A lone aspartate was the only acidic residue in a site otherwise dominated by lysines, tyrosines and nonpolar side chains. The site belonged to a DUF7793 domain-containing protein from Crocinitomicaceae, the target of an 82-residue helical minibinder. All structures and outcomes described here were computed, and none was measured in an experiment.

Target sequence: MNDLVELKKASVEKQDPDVLITRYRDGVSISEADAKEIDGAHLTMSQGNDMFIIVDLTFGDAQISSEAEEYFVYKGKMIPYIKGIAIISKHKSSFFAKLFGRSTKTLYPTKEFITFEEAQDWFKKLR

Starting binder: QTMREALEERLSDINNLRDFLVAVMRILVRYDDEIPPETYDKLMEIVQEALEGAEESGEDDSEESQERIRRVLEELIRELFQ

This is the structural model for those sequences.
Amino acid sequence: MNDLVELKKASVEKQDPDVLITRYRDGVSISEADAKEIDGAHLTMSQGNDMFIIVDLTFGDAQISSEAEEYFVYKGKMIPYIKGIAIISKHKSSFFAKLFGRSTKTLYPTKEFITFEEAQDWFKKLR
Amino acid sequence: QTMREALEERLSDINNLRDFLVAVMRILVRYDDEIPPETYDKLMEIVQEALEGAEESGEDDSEESQERIRRVLEELIRELFQ
Repeated sequence: MNDLVELKKASVEKQDPDVLITRYRDGVSISEADAKEIDGAHLTMSQGNDMFIIVDLTFGDAQISSEAEEYFVYKGKMIPYIKGIAIISKHKSSFFAKLFGRSTKTLYPTKEFITFEEAQDWFKKLR
Repeated sequence: QTMREALEERLSDINNLRDFLVAVMRILVRYDDEIPPETYDKLMEIVQEALEGAEESGEDDSEESQERIRRVLEELIRELFQ
């Protein structure tokens, strides 16, 4: 079983049985094709289990195109398996948090944090 | 297990719109190799439209929820089983 997958613009790590961590390389711009690749990795690594996802932006900032956001929020195959998304960034107004928080109602909660520990505490409350 | 059997099994006991939509999405993802890509995209859009409609009405109204469930089922049958 692969607990870490390296992709062109990001890595995905399975930390716990139900937590995936996605880390973007600094300065990347995420296209729809990139979103499909990342979504596929999430789906494969989840193995049909419901997952929390951490989007870790502390090592690098990333930009997401409108097409990629549309894919993640409305078309992604991981959507029905997500229990919650925690976005970790140096600033509370990260681009990812604004897109997910402003979009139409989703099937899972999304919340922004400054620290990994805060995100993990939040997951404990959702379990 | 076929997609038709999965639909019947997973959806027979669901009377909550949100749980129904999650179940539909899981089935579409599980059987995506059997669904033309354009049809998959259309069905996912229909599911998202149903979710948005429920949010706008601010509601757990069983009558409106059952109507949205019926509409999604009708579209599923039309697109998947012709």

The binder met the target with its second and third helices. Helix 2 lay across target I79 and P80 and reached the aspartate, D50, while helix 3 rested against target Y74 and the loop from K105 to L107. Each variant was made by mutating the best binder so far, the incumbent, and was compared with it.

The first variant, M44H, changed a helix 3 methionine that grazed target Y74, K75 and G76. It was predicted to be tolerated, without a gain, and was not kept. Histidine settled against Y74 and K75, but binder R18 stopped packing against target L107, so the changes may have offset each other.

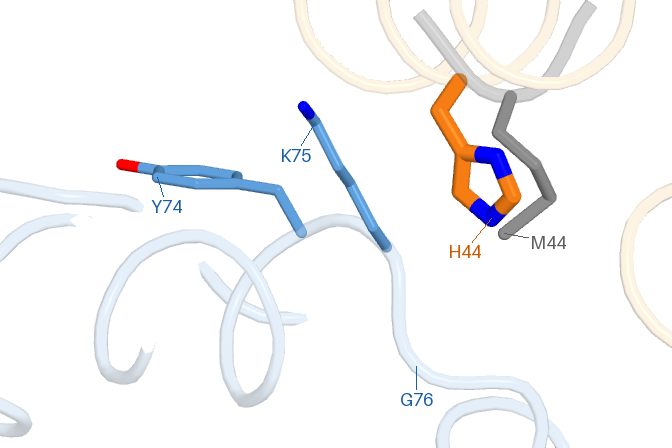
M44H is shown beside target Y74, K75 and G76, with the old side chain in gray, the new one in orange and target residues in blue. These views use one predicted model apiece and draw its polar contacts as dashes; the text follows the consensus of the predictions, so the two can differ.

R26S/Q48T/E55K altered both contact helices. Binder R26 had formed a salt bridge with target D50, hydrogen-bonded to the P80 backbone and leaned on P80 and Y81. Binder Q48 and E55 had touched target Y74 and K105, respectively. The result was a large predicted loss, and the binder could not be placed reliably. Serine was probably too short to reach D50, and the new lysine may have been repelled by K105.

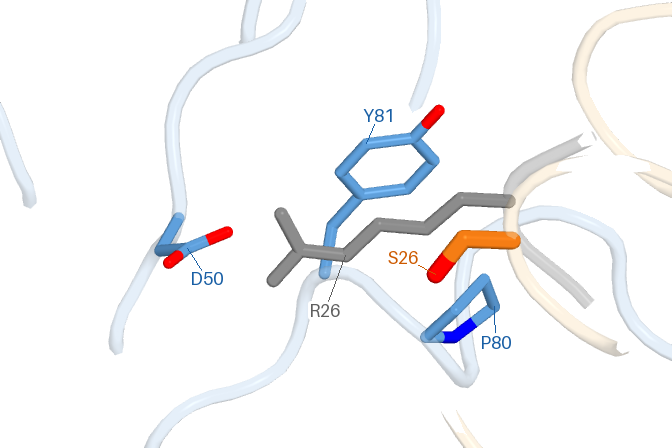
R26S is overlaid on the incumbent's pose near target D50, P80 and Y81.

In R18P/V22I/R26Q/E52Q, the same arginine changed along with R18, which hydrogen-bonded to the backbone of target T106 and L107. Binder V22 had rested on target P80 and L107, and E52 had skimmed target Y74. The predicted effect was strongly negative, with no dependable binding geometry. Proline may have disrupted helix 2, and glutamine offered D50 no positive charge, but these effects could not be separated.

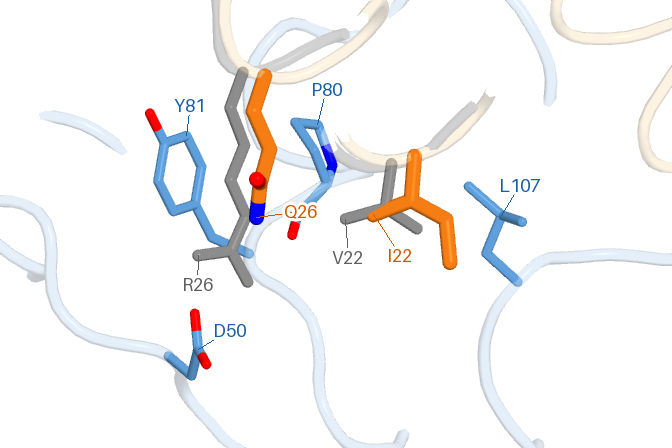
R26Q and V22I are superimposed on the incumbent's pose with target D50, P80, Y81 and L107.

M44F put phenylalanine in place of the methionine at the edge of target Y74, K75 and G76. The modelled interface deteriorated. The ring engaged only K75, and binder L51 lost touch with target T106, suggesting that this larger ring fitted less easily than histidine had.

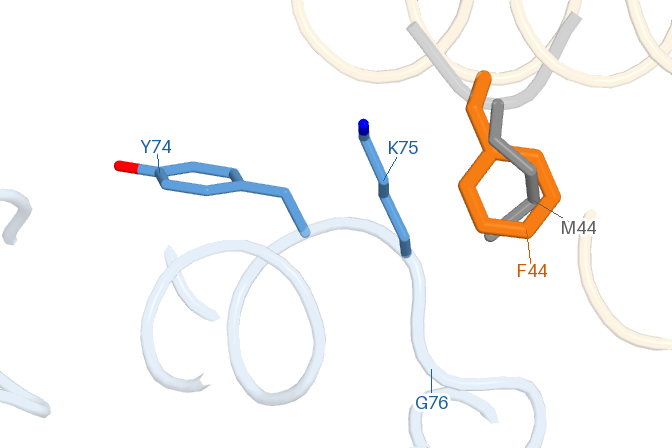
M44F appears next to target Y74, K75 and G76.

R18V/R26Y/E52D/E55R replaced the arginines that held the target's loop backbone and D50, plus the glutamates near target Y74 and K105. This combination was expected to hurt badly. No credible complex emerged, perhaps because valine and tyrosine could not reproduce the arginines' polar bonds, or because the new R55 faced a like charge.

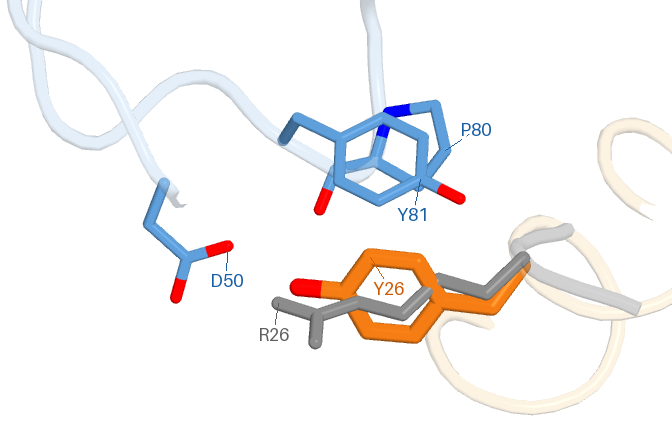
R26Y is laid onto the incumbent's pose beside target D50, P80 and Y81.

R26K/Q48R/A54V/E55A revisited the residues touching target D50, Y74 and K105, and also changed A54, which had no stable target contact. It brought a predicted gain and became the incumbent. Binder K26 kept the D50 salt bridge and the packing against target P80 and Y81, though not the backbone hydrogen bond. Binder R48 hydrogen-bonded to the Y74 backbone and lay against target Y74 and L107, plausibly helped by its greater reach. V54 and A55 made no lasting contact, and binder R18, D32 and L51 lost some packing. This variant alone could not show which mutation mattered.

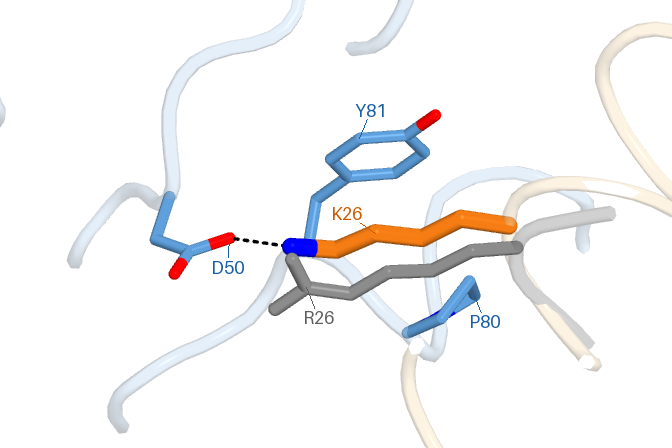
R26K is shown with target D50, P80 and Y81.

K26R restored arginine where lysine now paired with target D50 and rested on P80 and Y81. This single reversion was predicted to be severely damaging. Yet arginine retained those contacts and regained the hydrogen bond to the P80 backbone, so the contacts did not explain the loss. The comparison did isolate a predicted preference for lysine in this background, and showed that an extra hydrogen bond need not improve a design.

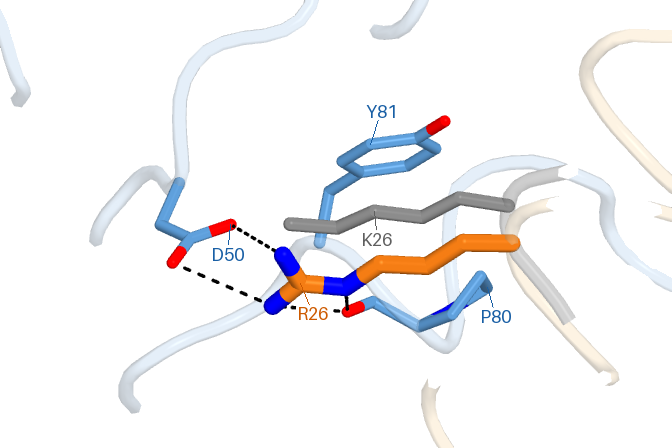
K26R is shown against target D50, P80 and Y81.

P36D changed a binder loop residue with no regular target partner. The predicted effect was neutral, so proline stayed. Aspartate also remained off the interface, which probably explained the tolerance, although binder V29 picked up a contact with target L43.

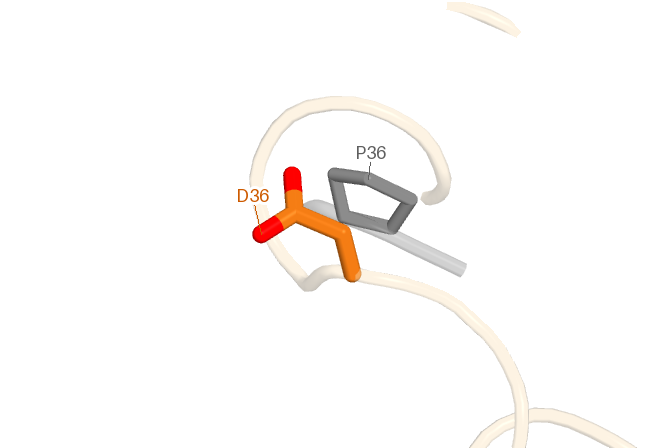
P36D is shown with no target residue near enough to draw.

V29Y/D32N/E52D altered a valine lying against target K77 and P80, an aspartate salt-bridged to K77, and a glutamate brushing target T106 and L107. A steep predicted loss followed, leaving the binder's placement uncertain. Tyrosine may have been too bulky for the valine's space, while neutral asparagine could not form the salt bridge.

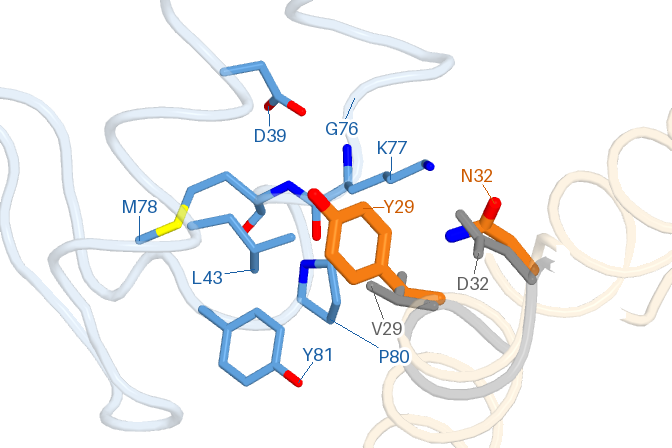
V29Y and D32N are overlaid on the incumbent's pose among target residues including L43, K77, P80 and Y81.

M25L/Y40H/R48F/E52K changed M25, which sat on target P80, and R48, which held target Y74 and L107. Binder Y40 and E52 had made only glancing contact, with target K77 and with T106 and L107, respectively. The set was expected to hurt. L25 and H40 behaved much like their predecessors, and V29 gained target L43, but F48 moved to target I79 and K52 found no steady partner. Losing the hydrogen bond to the Y74 backbone was one plausible cost.

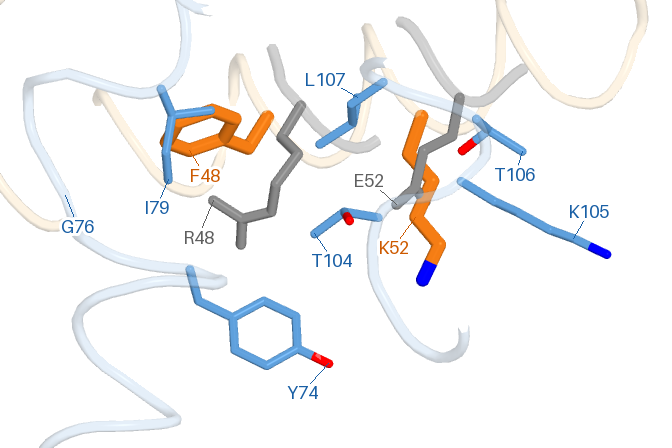
R48F and E52K appear with target residues including Y74, I79, K105 and L107.

K26M/V29K/D32Y/R48F replaced the binder's salt-bridge partners for target D50 and K77, the valine between them, and the arginine at target Y74. The modelled interface deteriorated sharply, and no trustworthy arrangement remained. Removing the charge pairs while putting a lysine near K77 probably spoiled the electrostatic match.

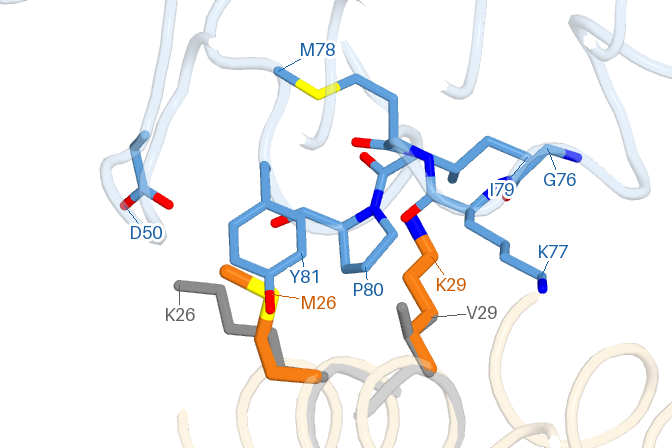
V29K and K26M are superimposed on the incumbent's pose near target D50, K77, P80 and their neighbors.

R18V/K26I/R48E/E52D combined changes at the contacts with target D50 and Y74 with changes to R18 and E52, both by then only skirting the target's L107 loop. The predicted loss was again large, with no reliable pose to inspect. Isoleucine could not pair with D50, nor could glutamate donate arginine's hydrogen bond, so either may have contributed.

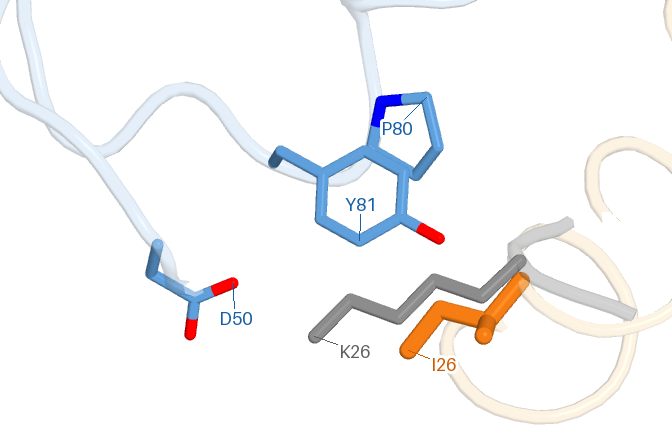
K26I is laid onto the incumbent's pose with target D50, P80 and Y81.

E52L placed a hydrophobic side chain where glutamate brushed target T106 and L107. It was predicted to be tolerated but no better, and the incumbent stood. Leucine nestled against target K105 and L107, and binder E56 gained a salt bridge with K105. Why these added contacts brought no gain was unclear.

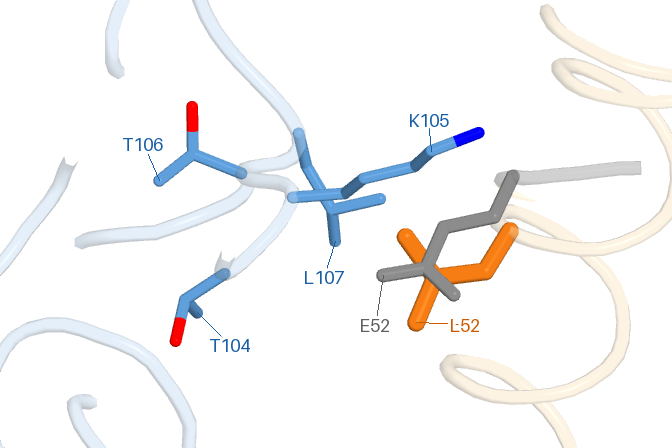
E52L is shown beside target T104, K105, T106 and L107.

L7V/V22K/V72I changed the valine on target P80 and residues in helices 1 and 4 that lacked stable target contacts. The predicted effect was positive, and all three mutations were carried forward. K22 still lay against P80, while V7 and I72 stayed off the interface. The contacts offered no explanation, though altered packing within the binder was a possibility.

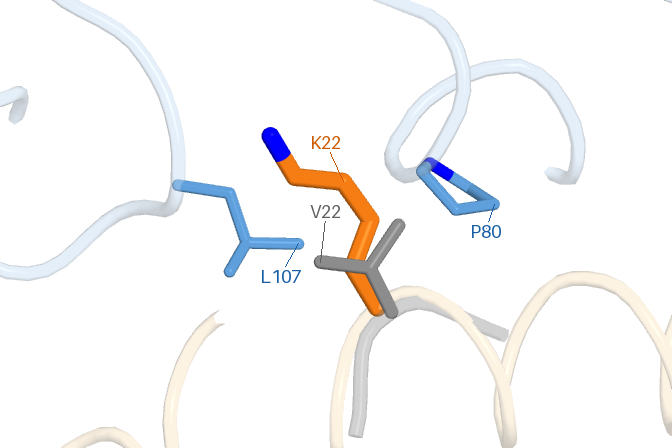
V22K appears with target P80 and L107.

In this incumbent, K22M/R48I/A55T replaced the lysine on target P80, the arginine resting on target Y74, and an alanine without a partner. The variant was predicted to be damaging. M22 and I48 preserved the packing, and T55 just reached target T106. Nonpolar contact alone may have been a poor substitute for long, charged side chains, but no single mutation could be blamed.

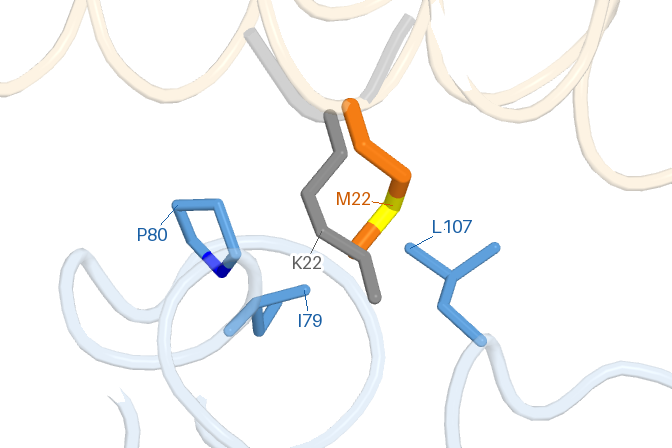
K22M is shown near target I79, P80 and L107.

E52L was then tried in the newer background, where E52 had no persistent target contact. The modelled interface improved, and the mutation was kept. The binder shifted, and leucine lay against target Y74 as well as K105 and L107. Binder E45 gained a hydrogen bond to Y74 and R48 reached target K75, while K22 left target P80. Leucine probably suited the nonpolar surface of the tyrosine ring, lysine stem and neighboring leucine. Its earlier neutral result suggested that the benefit depended on the rest of the binder.

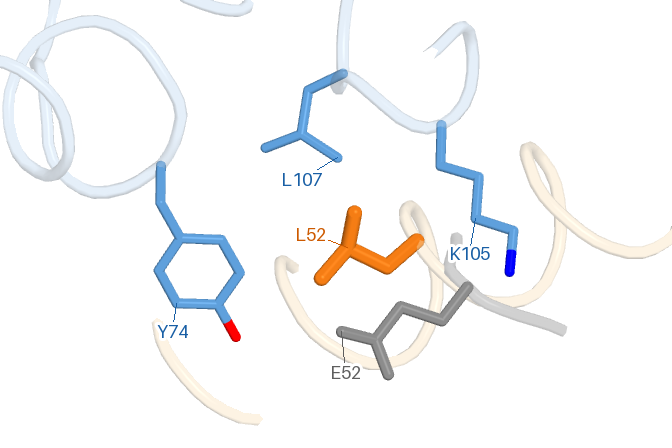
E52L is shown among target Y74, K105 and L107.

That variant was the best overall. It carried L7V/V22K/R26K/Q48R/E52L/A54V/E55A/V72I, showed a large predicted gain over the start, and had a confidently modelled interface.

Final binder: QTMREAVEERLSDINNLRDFLKAVMKILVRYDDEIPPETYDKLMEIVREALLGVAESGEDDSEESQERIRRILEELIRELFQ

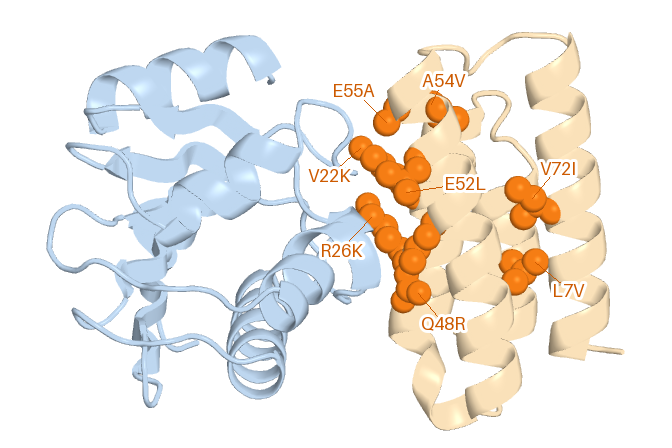
The whole final complex is shown with the target in pale blue, the binder in pale orange and side chains that differ from the start as orange spheres.

On binder helix 2, the predictions favored nonpolar packing flanked by charge pairs. M25 covered target I79 and P80, compact V29 and acidic D32 met target K77, and K26 paired with target D50. The evidence was most direct for lysine at 26, where even arginine was a large predicted loss; the other positions were changed only in combination.

On helix 3, they favored a long hydrogen-bond donor, R48, at the backbone of target Y74 and K75, and, in the later background, leucine at 52 against target Y74, K105 and L107. Binder E45, L51 and E56 completed that patch but were never varied. The predictions argued against phenylalanine at 44, and against combinations that removed the positive charge at 26, replaced arginine at 48, or enlarged residue 29 while neutralizing 32.